The target is a GntR/FadR-family transcriptional regulator fused to a conserved membrane protein (a homolog of B. subtilis YhcF), from Bacillota.

Target sequence: MSQHITKPVYQKIAIDIANRIVSGDFSVGMKLYGRSHLASQYKVSPETIRRAVAILNDMDIVKVEKGNGIIIESMDKCLEFIKKYKDTNSLTSLKAEIEELINSRNELEKRIDSITNELIDYSSRFSKTNPFIPFEFKIYDNLDVVGKRISETKFWQNTGATIIGIRRQGELILSPGPYATFKNNDVFIAIGDEGSYYRIKNFLYDDTK

Starting minibinder sequence: STRAERLKAFGEFLARMLKYHDEFAEFYEKHKDEMSPEDREMWEHDLKILYQYYLVLKKYYEPLVAEQ

In silico complex, binder last:
């Protein structure tokens, strides 16, 4: 436990509530329990909780609504507050940094997914004579193609589709070429016409072969 | 994410597509005389389709940037 030599109790409680917001104990937009419940939790008077909440309100972390309680408004302000008052050995400050990094990564992943879907949508809006409709297909360990080169399977000749990418182990490999191989757990990205979808499914997944 | 951020990511994706196509074209040009006619046909098909797909996506992309 890190040392808190001179901080008033209500400041310690304000910091702890902010840390709990960052840790996910309380979420943005969530209504905190009333002051009496928090007073019981922290084993302090309701007035001590009131002073702690006032700090959080002054920092724009929460909004105090008359008769309706305390609403959490901002994670960003919460992180600023913790950074300003962090303890020397606080694991909560490190957790706050990790949560910020995870949120940034999740937001980037959402952006990638959204753009991928938009590219698929844009491709599908071309005329029905357009040979550039994208399809995604996962490769399973039991498929006959596993371990073979794309060229060896004559994929284009049998399906009418052209492989343009492979998602492998979290990485997107563009333009893999005819010498690339099918591996278990790959997701192949192919482009073709409407008939190519069913030909690809039959080519890859048909058990009667 | 914002429209501007998505548009930037689309431009980056197009740049990556062209880069990989050009690298594959360089590999093909360097090695095509060592390939069978059947292999050359497959490589030429892939290169043609990938470049045509890039051009279609680029034509869609350019007006969106011009609106900025």
């Amino acid at each position: 436990m890190s040392q808190h030599i001179t901080k008033p109790v209500y400041q310690k409680i304000a910091i702890d509530i902010a840390n709990r917001i960052v840790s996910g104990d309380f979420s943005v937009g969530m209504k905190l329990y009333g002051r009496s419940h928090l007073a019981s939790q922290y084993k302090v008077s309701p007035e001590t909780i009131r002073r702690a909440v006032a700090i959080l309100n002054d920092m724009d972390i929460v909004k105090v609504e008359k008769g309706n309680g305390i609403i959490i408004e901002s994670m960003d302000k919460c992180l600023e507050f913790i950074k300003k008052y962090k303890d020397t050995n606080s694991l909560t400050s490190l957790k706050a940094e990790i949560e910020e990094l995870i949120n940034s990564r999740n937001e980037l992943e959402k952006r990638i997914d959204s753009i991928t879907n938009e590219l698929i949508d844009y491709s599908s809006r071309f005329s029905k004579t357009n040979p550039f409709i994208p399809f995604e297909f996962k490769i399973y360990d039991n498929l006959d193609v596993v371990g073979k080169r794309i060229s060896e399977t004559k994929f284009w000749q049998n399906t009418g589709a052209t492989i343009i990418g492979i998602r492998r182990q979290g990485e997107l490999i563009l333009s893999p070429g005819p010498y690339a191989t099918f591996k278990n757990n790959d997701v192949f990205i192919a482009i073709g016409d409407e008939g190519s979808y069913y030909r690809i499914k039959n080519f890859l997944y048909d058990d009667t072969k | 994410s914002t429209r501007a951020e998505r548009l930037k990511a689309f431009g980056e994706f197009l740049a990556r597509m062209l880069k990989y196509h050009d690298e594959f074209a360089e590999f093909y040009e360097k090695h095509k005389d060592e390939m069978s006619p059947e292999d050359r046909e497959m490589w030429e098909h892939d290169l043609k389709i990938l470049y045509q797909y890039y051009l279609v996506l680029k034509k869609y992309y350019e007006p969106l940037v011009a609106e900025q």

All structures and effects on binding described here are computed predictions, not laboratory measurements.

Trial 1 applies A9E+V56I to the starting binder, which serves as the template until a variant outranks it. Binder Ala9, in helix 1, rests against target Ile115, and Val56, in helix 2, against target Phe132. The predicted effect is negative, so both mutations are dropped. The variant cannot be placed reliably on the target. A charge beside a hydrophobic isoleucine may be the cost, but neither mutation is tested alone.

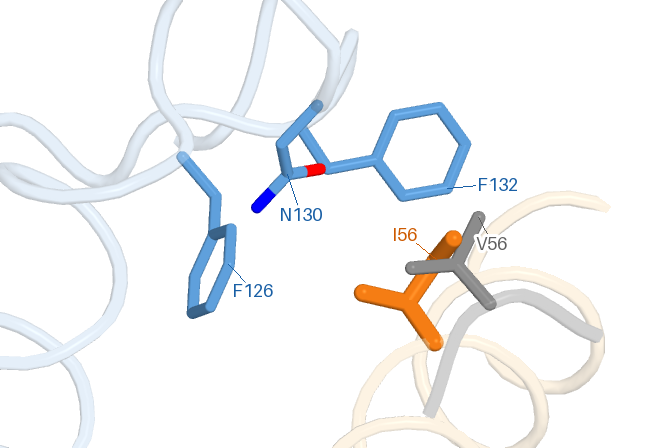
V56I near target Phe126, Asn130 and Phe132, with the old side chain gray, the new one orange and target residues blue. Here and below, any dashes link polar atoms that lie close in one sampled model; only those that persist from model to model count as bonds in the text.

Trial 2 is F24Q+L50Y. On the binder, Phe24 of helix 1 lies against target Gly177, while Leu50 of helix 2 meets target Ile164 and Ser175. The pair has a large positive predicted effect and gives the new template. Gln24 hydrogen-bonds to the target backbone at Ser175 and Pro176, and Tyr50 keeps the leucine's partners while adding target Leu174. Fuller coverage of this loop probably helps, though the credit cannot be divided here.

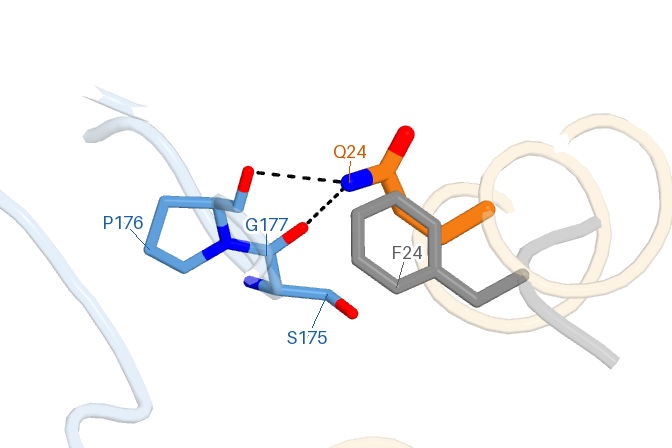
F24Q beside target Ser175, Pro176 and Gly177.

In trial 3, H21Y+E38W replaces a helix 1 histidine that grazes target Ser175 and a helix 2 glutamate salt-bridged to target Lys154. The prediction is negative, and the template stays. Tyr21 makes no more contact than histidine did. Trp38 leans on the lysine but cannot pair with its charge, and binder Glu41 loses contact with target Trp156. Either loss could account for the result.

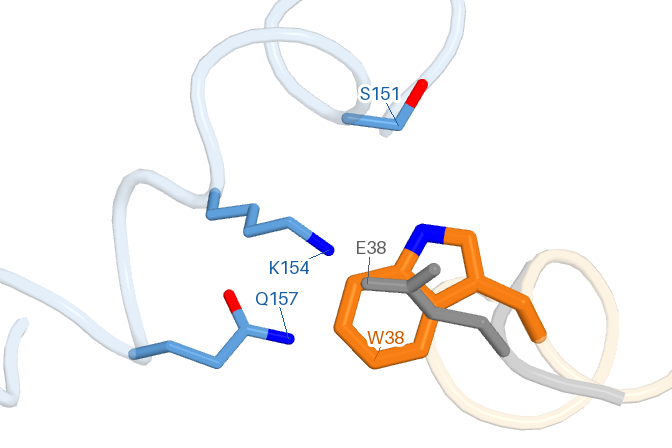
E38W with target Ser151, Lys154 and Gln157.

Trial 4 makes one mutation, M35E, in the loop between the binder's helices, where methionine sits against target Tyr179. With a negative predicted effect, it is discarded. Glu35 still touches the tyrosine and even hydrogen-bonds to it, but binder Phe27 loses its packing there. The ring seems to prefer nonpolar neighbors, and the new bond may not repay the cost of pulling water off a carboxylate.

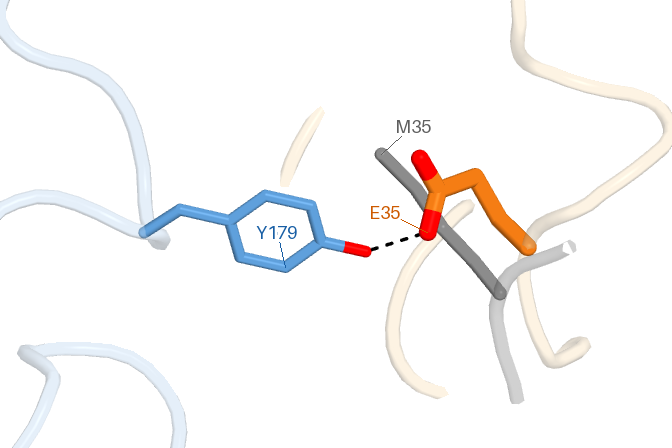
M35E next to target Tyr179.

Trial 5 combines Q24M+P63R. Binder Gln24 bonds to the backbone of target Ser175 and Pro176, while Pro63, late in helix 2, has no lasting target contact. Here the predicted effect is positive, and both are carried forward. Met24 gives up the hydrogen bonds but stays against Ser175, and Arg63 just brushes target Phe126. Binder Ile49 gains contact with target Phe132, and Val56 with target Asn130. Proline disrupts helical hydrogen bonding, so replacing it may steady helix 2.

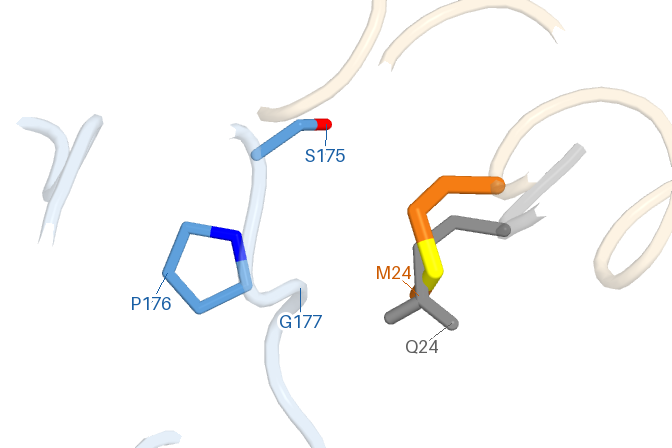
Q24M alongside target Ser175, Pro176 and Gly177.

Trial 6, M24Q, reverts only the methionine that lies on target Ser175. The predicted effect is neutral, and the template keeps Met24. The bonds to the target backbone return, while binder Val56 slips off target Asn130. Since glutamine and methionine do about equally well, the previous gain most likely comes from P63R.

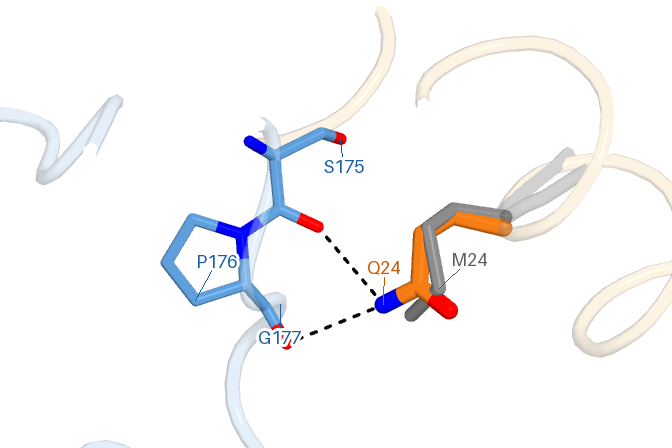
M24Q facing target Ser175, Pro176 and Gly177.

Trial 7 puts H45F+Y53F into helix 2. Binder His45 hydrogen-bonds to target Trp156 and Thr162, and Tyr53 nestles among target Ser123, Phe132, Ile164 and Ile191. The prediction is strongly negative, so neither is kept. No dependable bound structure emerges. Phenylalanine cannot make the histidine's hydrogen bonds, which is a plausible cause, but the missing tyrosine hydroxyl may also matter.

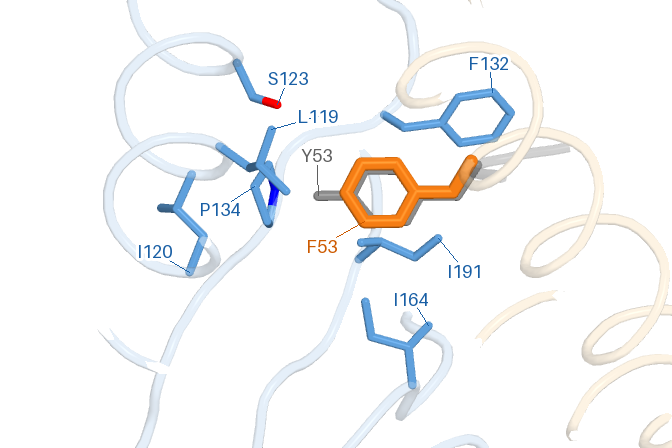
Y53F among target residues including Ser123, Phe132, Ile164 and Ile191.

Trial 8 tests R6H+W43F. Binder Arg6, early in helix 1, only skims target Glu118, while Trp43, in helix 2, covers target Gly177, Pro178 and Tyr179. Predicted binding is essentially unchanged, as is the template. His6 hydrogen-bonds to Glu118, and Phe43 retains Pro178 and Tyr179. Among other adjustments, binder Met24 moves from target Ser175 to Gly177, and binder Arg16 bonds to the backbone of target Leu172. A smaller aromatic ring appears adequate, at least with these compensations.

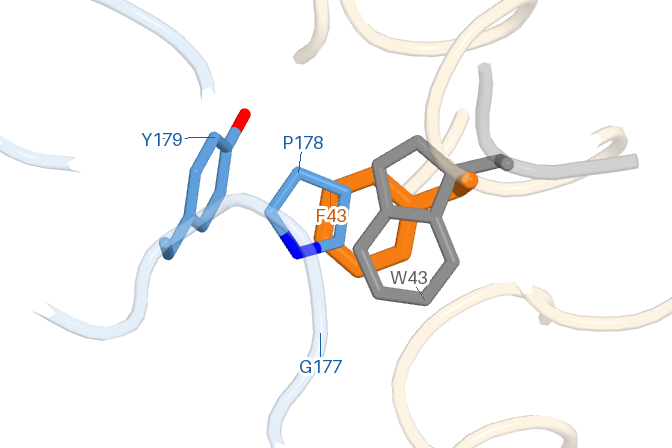
W43F over target Gly177, Pro178 and Tyr179.

Trial 9, D46A, shortens a helix 2 aspartate that touches target Pro178. This single mutation has a large negative predicted effect and is rejected. The binder no longer finds a well-defined position on the target. The proline contact hardly explains so much damage; the carboxylate may have an electrostatic or structural role that the contacts do not reveal.

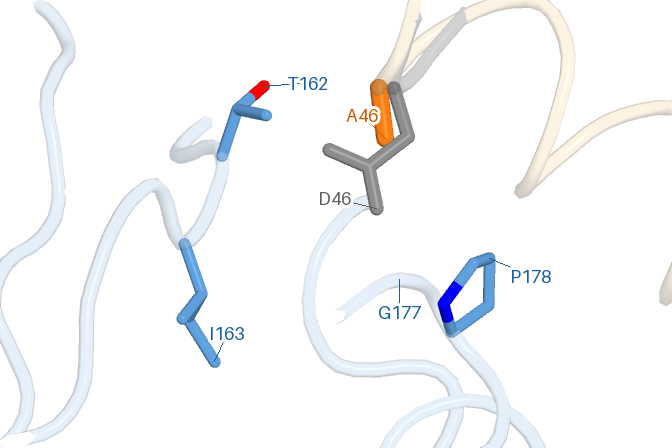
D46A laid onto the template's pose, near target Thr162, Ile163, Gly177 and Pro178.

In trial 10, Y50F removes the hydroxyl from binder Tyr50, which currently contacts target Ile164 and Ser175. The prediction comes out neutral, and tyrosine stays. Phe50 holds both partners and reaches target Leu174 too, suggesting that the ring does the work at this position.

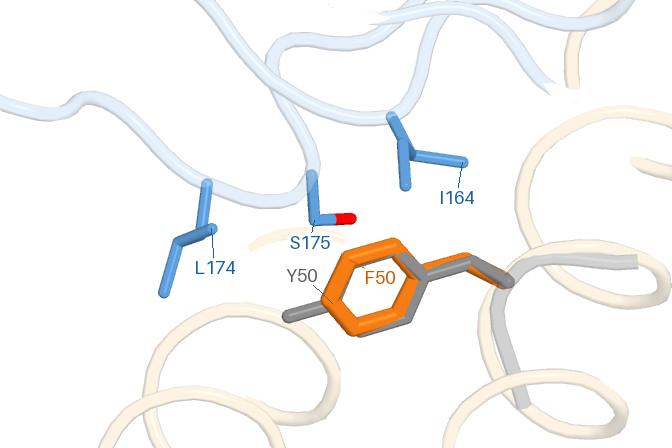
Y50F with target Ile164, Leu174 and Ser175.

Trial 11 is E41R+H45E. Both original helix 2 residues lie against target Trp156, and His45 also hydrogen-bonds to it and to target Thr162. A strongly negative predicted effect leaves the template as it is. The variant's placement is too uncertain to read contacts from. As in trial 7, losing His45 is a likely cause, although each time a second mutation could share the blame.

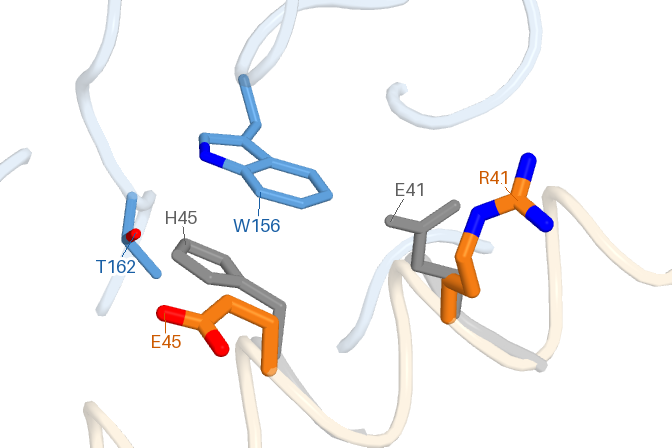
E41R+H45E laid onto the template's pose, beside target Trp156 and Thr162.

Trial 12 tries I49M, where the binder's helix 2 isoleucine touches target Phe132, Thr162 and Ile191. Its predicted effect is neutral, and it is not adopted. Met49 keeps only Thr162, while binder Phe10 picks up target Tyr122. Packing gained in one place may offset packing lost in the other.

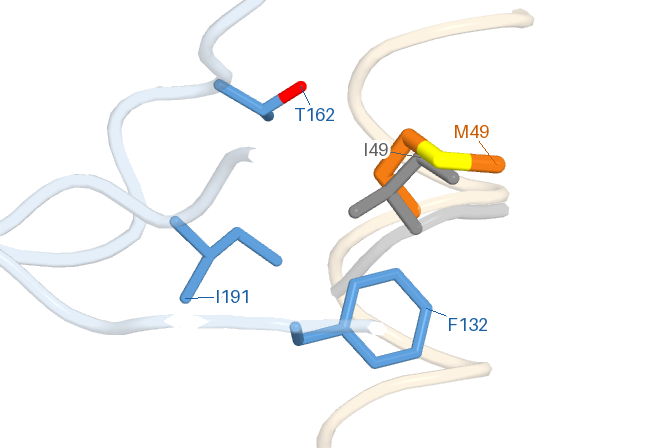
I49M near target Phe132, Thr162 and Ile191.

Trial 13 pairs Y20I+E41Q. Binder Tyr20, in helix 1, leans on target Leu174, and Glu41 on target Trp156. Together they are predicted to have a negative effect, and both are set aside. Ile20 still meets Leu174, but Gln41 scarcely reaches Trp156. Although binder Tyr50 gains a bond to the backbone of target Gly177, binder Met24, Trp43 and Asp46 all lose contacts along that loop. The looser fit probably explains the decline, and either mutation could cause it.

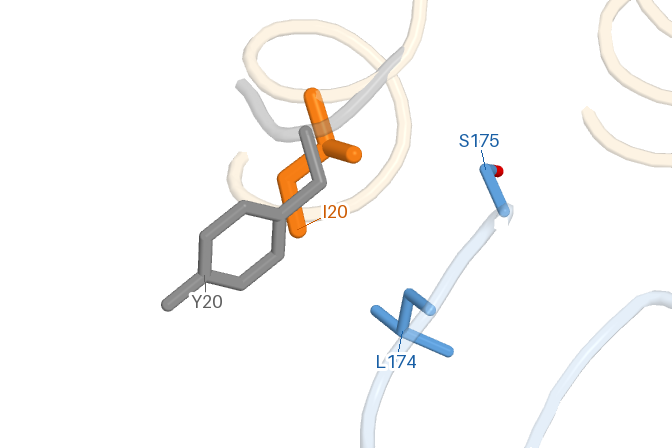
Y20I beside target Leu174 and Ser175.

Trial 14 applies Y20A alone, cutting back the same tyrosine next to target Leu174. The predicted effect is positive, making this the template. Ala20 still touches Leu174, and binder Arg16 now settles against that leucine and hydrogen-bonds to the backbone of target Leu172. Removing the ring seems to let helix 1 sit better, outweighing a lost contact between binder Ile49 and target Phe132.

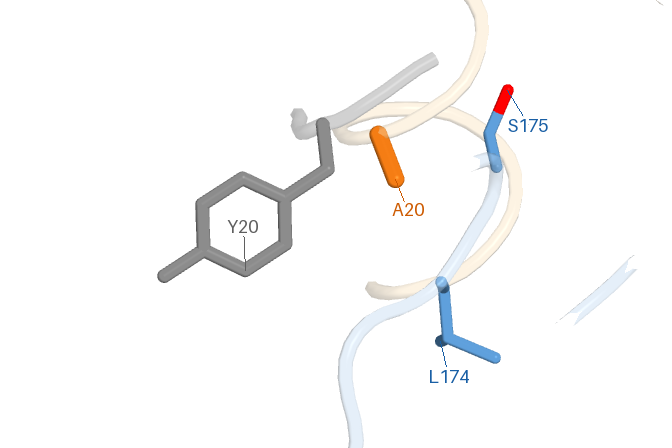
Y20A beside target Leu174 and Ser175.

Trial 15, F27L, changes a helix 1 phenylalanine in marginal contact with target Tyr179. The prediction is neutral, so Phe27 remains. Leu27 has no consistent partner on the target, and binder Trp43 loses target Gly177. The ring at position 27 apparently contributes little in this template.

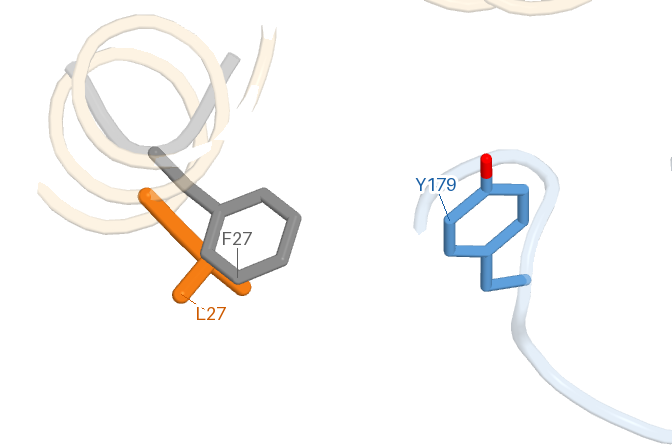
F27L near target Tyr179.

In trial 16, V56S+L57A shrinks neighboring helix 2 residues. Val56 contacts target Asn130 and Phe132, while Leu57 has no persistent partner on the target. The predicted effect is again neutral, with no change of template. Ser56 merely grazes Asn130, and Ala57 makes no stable contact either. Hydrophobic bulk looks dispensable here.

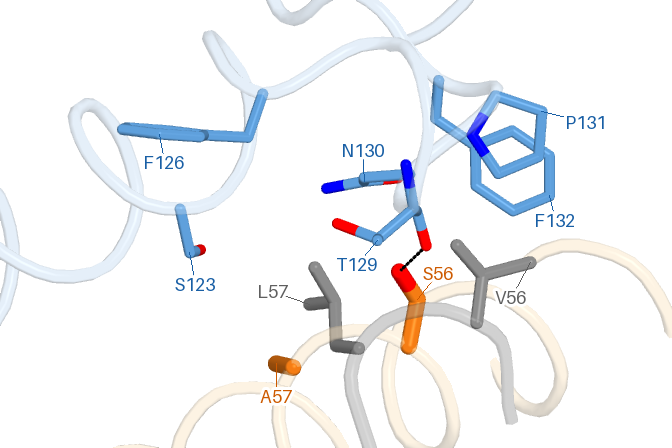
V56S+L57A with target residues including Phe126, Asn130 and Phe132.

Trial 17 introduces Q52K+V56Y. Binder Gln52 and Val56, a helical turn apart, both lie on target Phe132, and the valine also meets target Asn130. Predicted binding holds about level, and the template stands. Lys52 hardly reaches Phe132, whereas Tyr56 rests on it and hydrogen-bonds to Asn130. The changes may cancel, or both positions may simply be permissive.

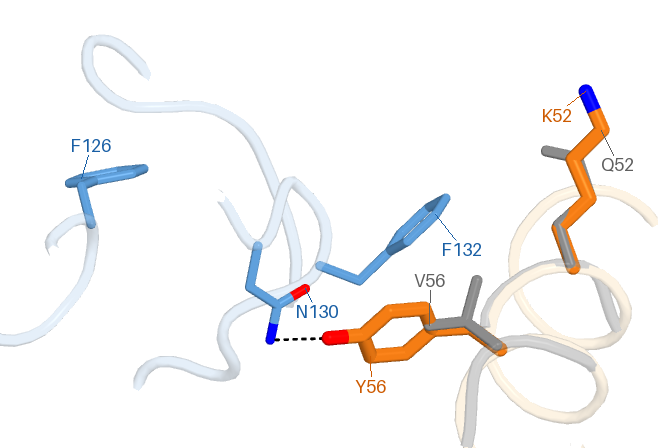
Q52K+V56Y around target Phe126, Asn130 and Phe132.

Trial 18, Q52V+V56Q, replaces the same binder residues flanking target Phe132. The predicted effect is neutral, and neither is taken up. The binder shifts on the target: Val52 meets target Leu119, Gln56 meets target Ile120 and Phe132, and binder Lys59 hydrogen-bonds to target Asn117, while binder Arg16 leaves target Leu174. This region seems to accept more than one arrangement.

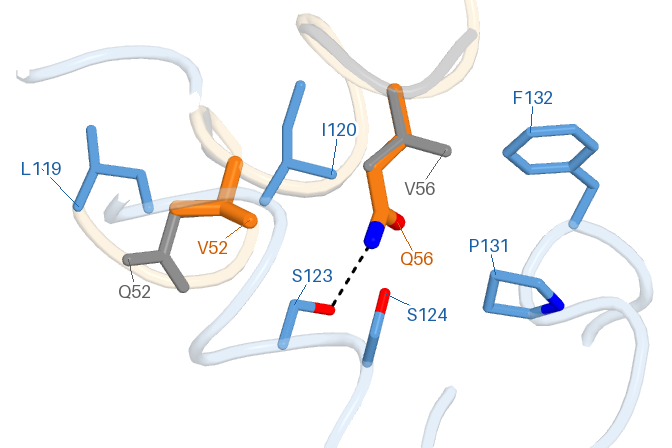
Q52V+V56Q near target Leu119, Ile120 and Phe132, with the old binder laid onto the new pose.

The best design overall is the trial 14 template, which differs from the start by Y20A+F24M+L50Y+P63R. Their combined predicted effect is strongly positive, and the interface is modelled with confidence.

Final sequence: STRAERLKAFGEFLARMLKAHDEMAEFYEKHKDEMSPEDREMWEHDLKIYYQYYLVLKKYYERLVAEQ

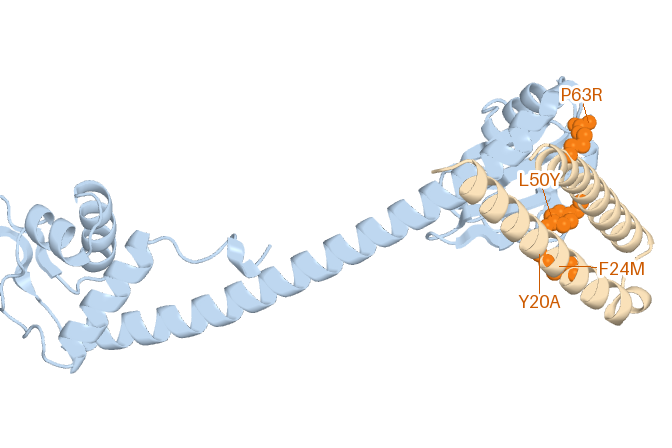
The whole final complex, with the target pale blue, the binder pale orange and side chains that differ from the start as orange spheres.

The predictions favor a binder whose helix 2 carries most of the interface. Keep Asp46 beside target Pro178, the clearest single requirement, and probably His45 for its hydrogen bonds to target Trp156 and Thr162. Aromatic rings suit binder position 43, over target Pro178 and Tyr179, and position 50, against target Ile164 and Ser175. Binder Ile49 and Tyr53 cover the hydrophobic strand surface around target Ile191, with methionine tolerated at 49.

In helix 1, the predictions favor a small residue at 20, which seems to let binder Arg16 reach target Leu172 and Leu174, and either methionine or glutamine at 24. Binder positions 27, 52, 56 and 57 look forgiving. Avoid alanine at 46, glutamate in place of the nonpolar Met35, and probably proline at 63. A charge at binder position 9 and replacements of Glu38, Glu41 or Tyr53 also call for caution, though that evidence comes only from paired mutations.